# Nanobody changes against a Neorickettsia ribonuclease P protein

The target was the ribonuclease P protein component from Neorickettsia: MRLRGVKILSGRTFRYYQCNSFGCRSGSILLLISRGTTVEPVVGFIVTKKVGSAVKRNKVRRKLRGLLPFLVSMKKLLNRAYIFIPSPASVFSDFSAMREDVLSCLERAGRSH

The starting nanobody, numbered sequentially along its chain, was: DVQLVESGGGLVQPGGSLRLSCAASGDVASIYNTGWYRQAPGKQRELVATISFLGATLYADSVKGRFTISRDNAKNTVYLQMNSLRPEDTAVYYCNAGAAYEGEPEKEYWGQGTLVTVSS

All structures and effects on binding came from a prediction model, not from measurements.

## The loops along the target's strands

With T50I/L54N/A100K, the binder appeared to bind far less tightly in the model. Its CDR2 residues T50 and L54 had rested on target C19 and I46, while A100 in CDR3 lay against target G23 and C24 and made a backbone hydrogen bond to R25. The candidate had no reliable pose. A lysine beside that arginine may have been too long and too positive, but any of the changes could have contributed.

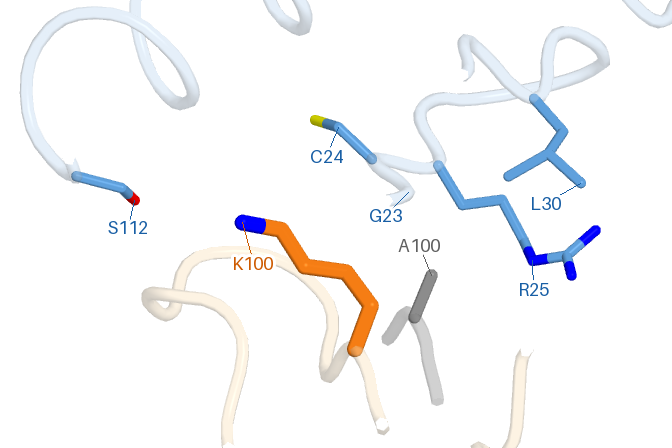
A100K near target G23, C24 and R25, with the old side chain gray, the new one orange and target residues blue. Dashes in these pictures mark polar contacts in a single prediction; only those that persist from model to model count as bonds in the text.

Next came Y32T/T57M, which was predicted to hurt binding. In CDR1, Y32 had covered target F22, G23 and L32 and hydrogen-bonded to the G23 backbone. Threonine reached only target L30, and position 57 in CDR2 stayed marginal. Binder E106 gained polar contacts, but these apparently could not make up for the missing ring.

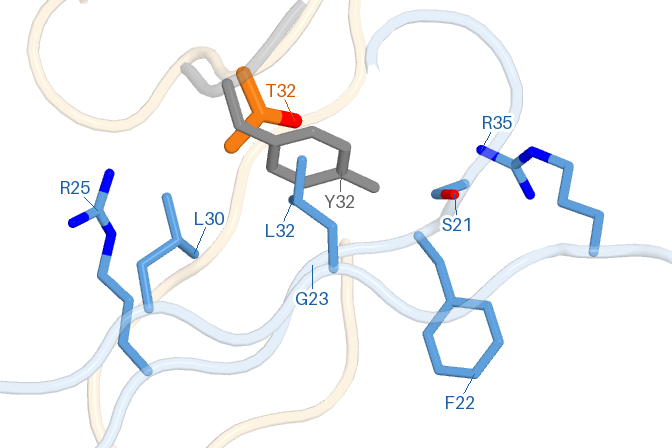
Y32T beside target F22, G23, L30 and L32.

When A100T/E102H was modeled, the complex was strongly destabilized. The contacts did not explain this. T100 lay along target G23 to R25 with backbone hydrogen bonds, and H102 kept the glutamate's contacts with target S26 and G27. Losing a negative charge near an arginine-rich surface was one possible cost.

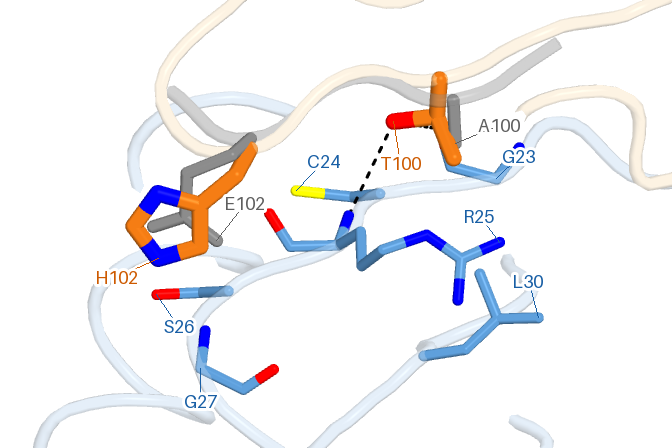
A100T/E102H along target G23 to G27.

The model said Y32L/S52G/L54A greatly weakened the interface. Leucine at 32 touched target G23 and L30 but missed F22 and L32. Glycine at 52 gave up the serine's hydrogen bond to target Q18, though A54 still reached target I46. Binder K64 also ended up near the like-charged target R12. Trimming several contacting side chains probably cost too much.

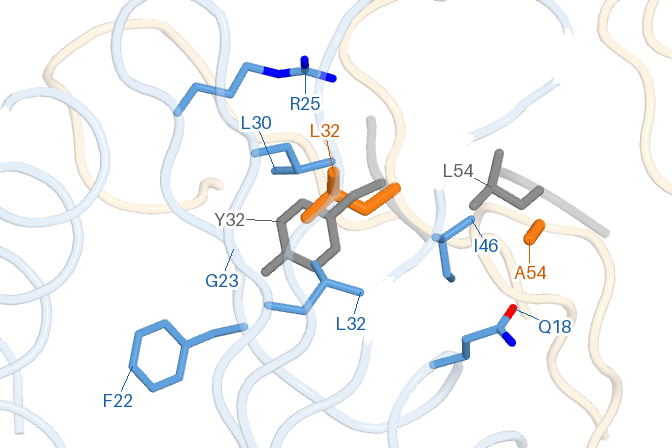
Y32L/L54A with target F22, G23, L30, L32 and I46.

## The helix at Q18 and the strand at R25

With A56K/G103D, predicted binding was much weaker. Binder A56 had sat against target Q18, and G103 had grazed target R25 and R108. Both small residues became charged ones, and the model could no longer place the binder with confidence. Crowding at either site was plausible.

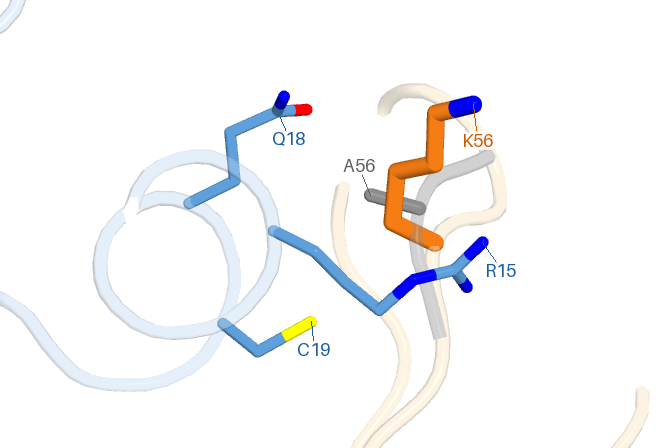
A56K near target R15, Q18 and C19.

A100Y/G103D was also predicted to hurt binding badly, again leaving no dependable pose. Aspartate might seem a natural partner for the target's arginines, but it replaced a flexible glycine, while tyrosine added bulk where alanine had hugged the target strand.

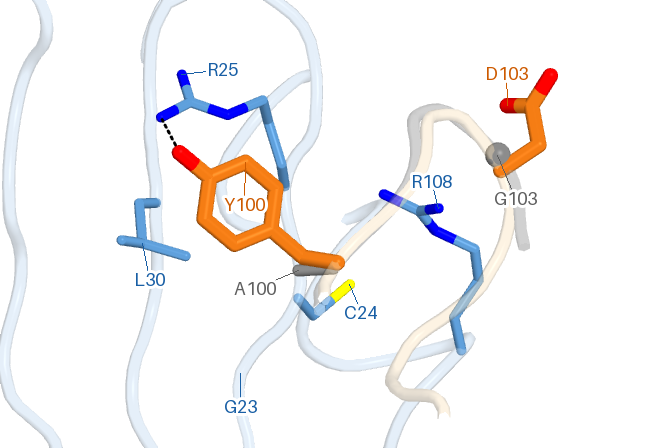
A100Y/G103D near target G23, C24, R25 and R108.

When A29P/E106P was modeled, the complex became far less stable. P29 in CDR1 lost its faint contact with target R25. P106 kept the glutamate's contact with target F22 and added C24, A109 and S112, but binder Y32 lost F22 and its hydrogen bond to G23. The rigid prolines may have shifted the loops out of their fit.

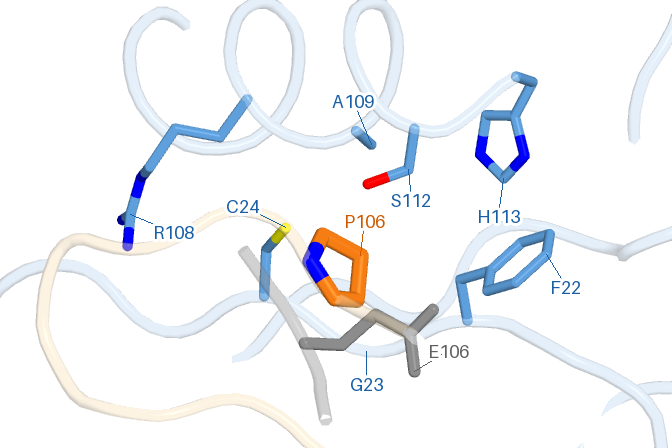
E106P near target F22, C24, A109 and S112.

The model said A29S/Y101F strengthened the interface, and this candidate became the template. Both positions only brushed target R25, before and after. The new contact lay elsewhere, a salt bridge from binder E106 to target R35, which suggested an indirect effect on how the loops sat.

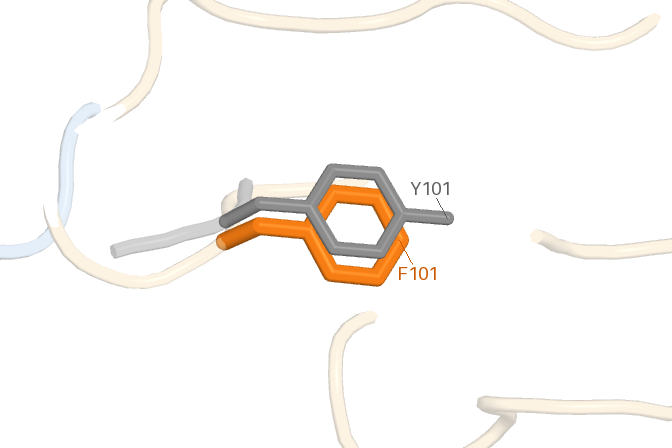
Y101F, with no target residue close enough to be drawn.

With S30D/G103E, the binder was expected to hold the target much less tightly. Position 30 remained at the fringe of target R25. In the new template, G103 made a backbone-to-backbone hydrogen bond with R25, and glutamate lost it, merely skimming target R25, S26 and R108. Backbone fit seemed to matter more here than opposite charge.

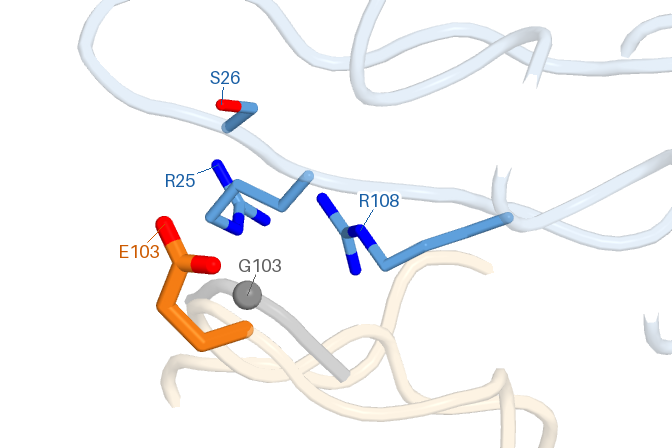
G103E near target R25, S26 and R108.

Y32Q/A56Y came next, with a large predicted loss of binding and no trustworthy pose. Glutamine removed the ring from the hydrophobic patch at target F22 and L32. Tyrosine put a large ring where the template's alanine fitted against target R15 and Q18. Either could have unseated the binder.

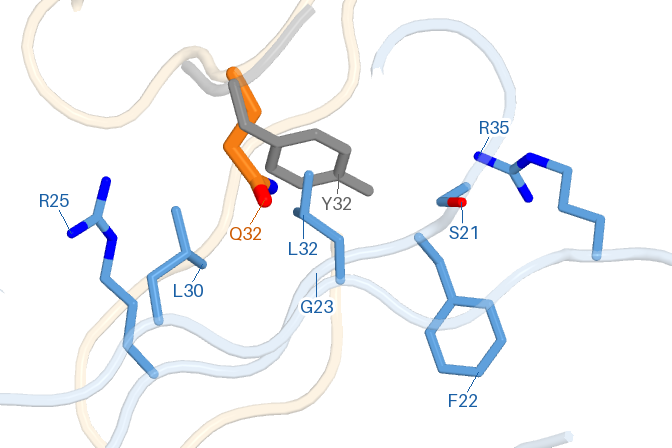
Y32Q near target F22, G23 and L32.

When A100L/G103E was modeled, the complex was severely destabilized, and its pose was uncertain. Both original residues had hydrogen-bonded to target R25 through their backbones. Larger side chains may have prevented that close approach.

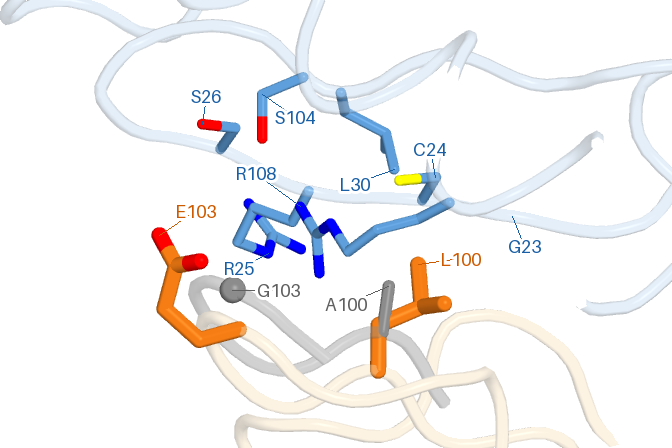
A100L/G103E near target G23, C24, R25 and R108.

## Around target C19 and F22

The model said N33L/E108Q made the interface stronger, so both changes joined the template. Binder N33 in CDR1 had only skirted target Q18, C19 and S21, whereas leucine settled against C19, a good chemical match for a largely nonpolar cysteine. Position 108 in CDR3 stayed at the edge of target R35. The new packing was the likelier explanation, though neither change was tested alone.

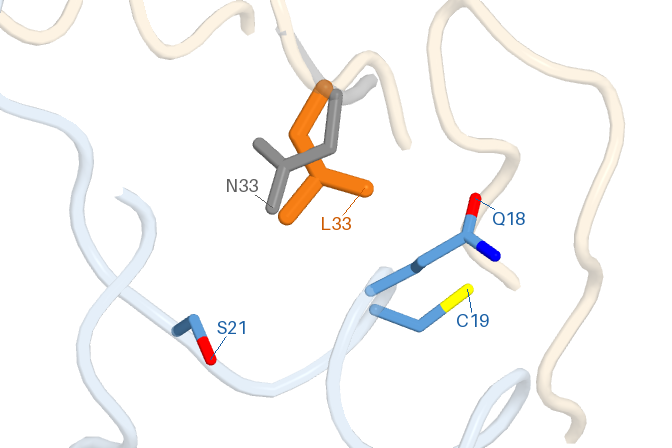
N33L beside target Q18, C19 and S21.

With A56Q/A100Y, the modeled binder bound far less tightly and had no convincing pose. The changes enlarged the alanine against target R15 and Q18 and the one against target G23 and C24, again suggesting limited room in at least one place.

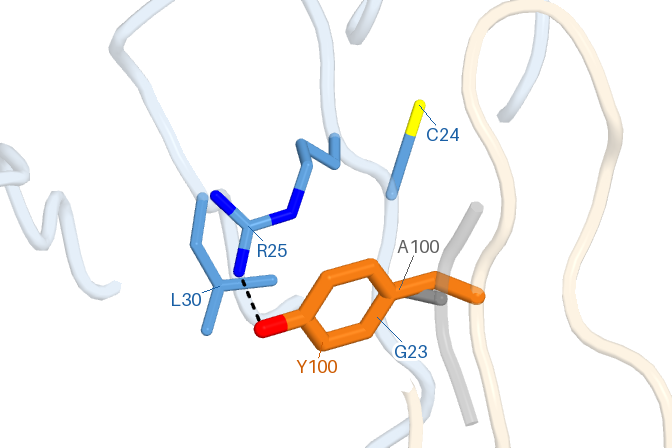
A100Y near target G23, C24 and R25.

S29T/A56P/T57V made little predicted difference to binding, and the template was kept. Positions 29 and 57 remained peripheral. Compact P56 held on to target Q18 but no longer packed against R15. Binder S52 lost its hydrogen bond to Q18 while T50 gained one to the target C19 backbone, perhaps an even trade.

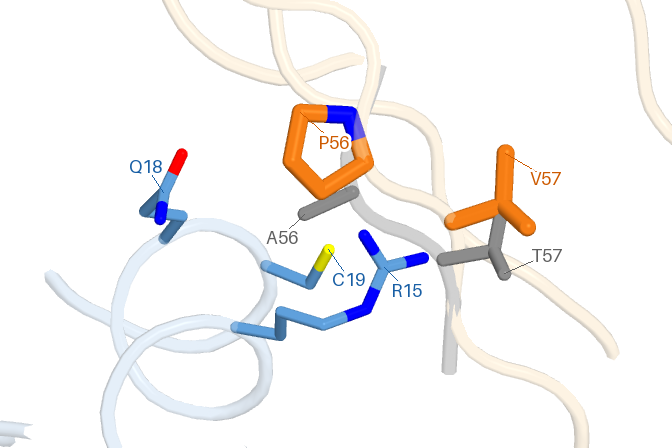
A56P/T57V beside target R15, Q18 and C19.

When Y32F/G98L/E102D was modeled, the complex was stabilized, and all three changes were carried forward. F32 kept the ring against target F22, G23 and L32 without the tyrosine's hydrogen bond, and binder E106 now bonded to the G23 backbone. L98 in CDR3 came lightly into contact with target S21 and R35, where glycine had made no steady contact. The shorter D102 left target S26 but kept the bond to the G27 backbone, and A100 eased off G23. The gain could not be assigned to one change, but the hydroxyl at 32 looked dispensable.

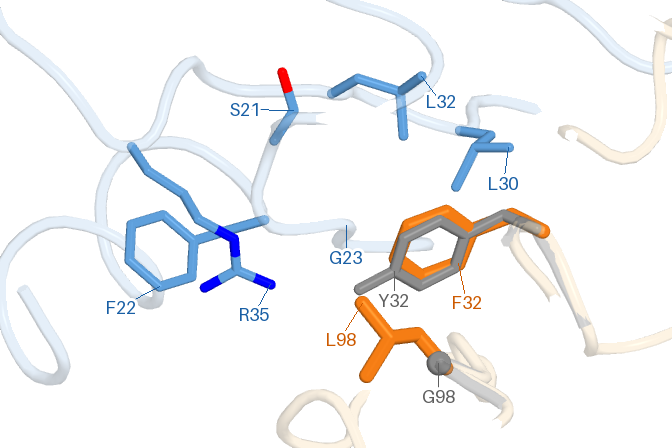
Y32F/G98L near target S21, F22, G23, L32 and R35.

## The patch at target L30 and I85

The model said F53I/A100W/G103W weakened the interface sharply. F53 in CDR2 had rested on target L30 and I85, and isoleucine made no lasting contact. W100 took over the patch at target F22, G23 and L32, while binder F32 shifted to Q18 and L30. W103 lay against target S104 and R108, and both backbone bonds to R25 were gone. The tryptophans seemed to force a poorer arrangement.

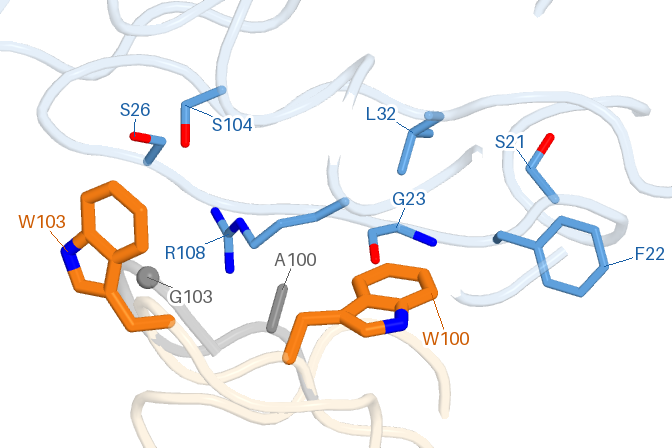
A100W/G103W near target F22, G23, L32, S104 and R108.

With S29R/F53H, the binder appeared to bind less tightly in the model. R29 stayed on the margin of target R25, and H53 hardly reached target L30 and I85, although binder L54 picked up I85. A smaller, more polar ring probably suited these greasy side chains less well.

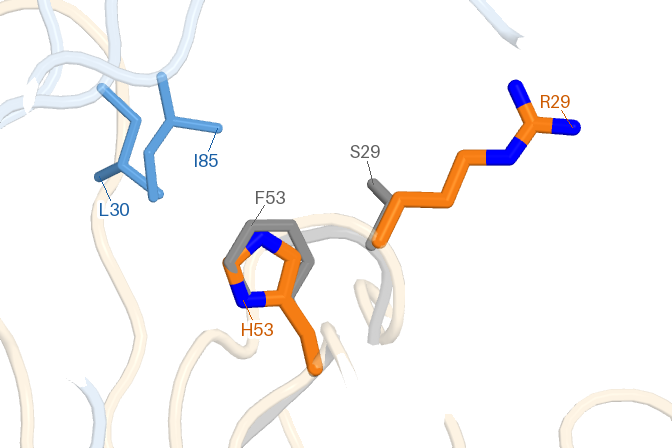
F53H/S29R with target L30 and I85.

## What this target wants

The best design combined A29S/Y32F/N33L/G98L/Y101F/E102D/E108Q. It had a confidently modeled interface and was predicted to bind far better than the start.

Its sequence was: DVQLVESGGGLVQPGGSLRLSCAASGDVSSIFLTGWYRQAPGKQRELVATISFLGATLYADSVKGRFTISRDNAKNTVYLQMNSLRPEDTAVYYCNALAAFDGEPEKQYWGQGTLVTVSS

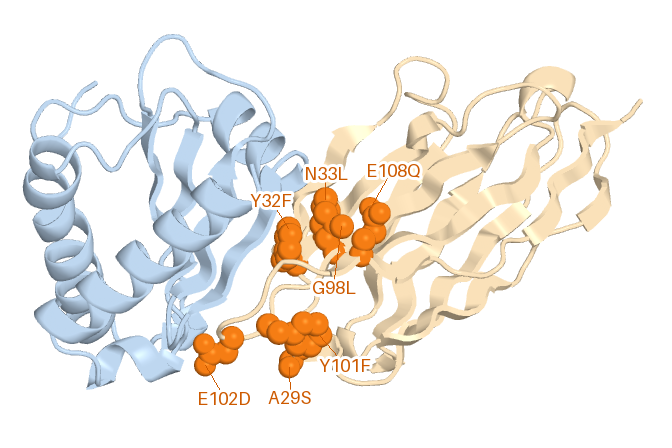
The whole final complex, with the target pale blue, the binder pale orange and side chains that differ from the start as orange spheres.

Every candidate carried several changes, so preferences at single positions remain inferences. The predictions favored an aromatic ring at binder position 32 over target F22, G23 and L32, and phenylalanine at 53 against target L30 and I85. Leucines supplied further packing: 33 on target C19, 54 on I46, and 58 on Y16 and C19. At target Q18, the favored arrangement was a hydrogen-bonding serine at 52 and a compact residue at 56.

In CDR3, the predictions favored A100 and G103, whose backbones bonded to target R25. Acidic side chains fitted at 102, bonding to the target G27 backbone, and at 106, bonding to the G23 backbone and pairing with R35.

They argued against enlarging 100 or 103, placing long or bulky residues at 56, removing the ring at 32 and replacing F53. Extra contacts or opposite charges did not make up for disturbing the close fit along the target's strand.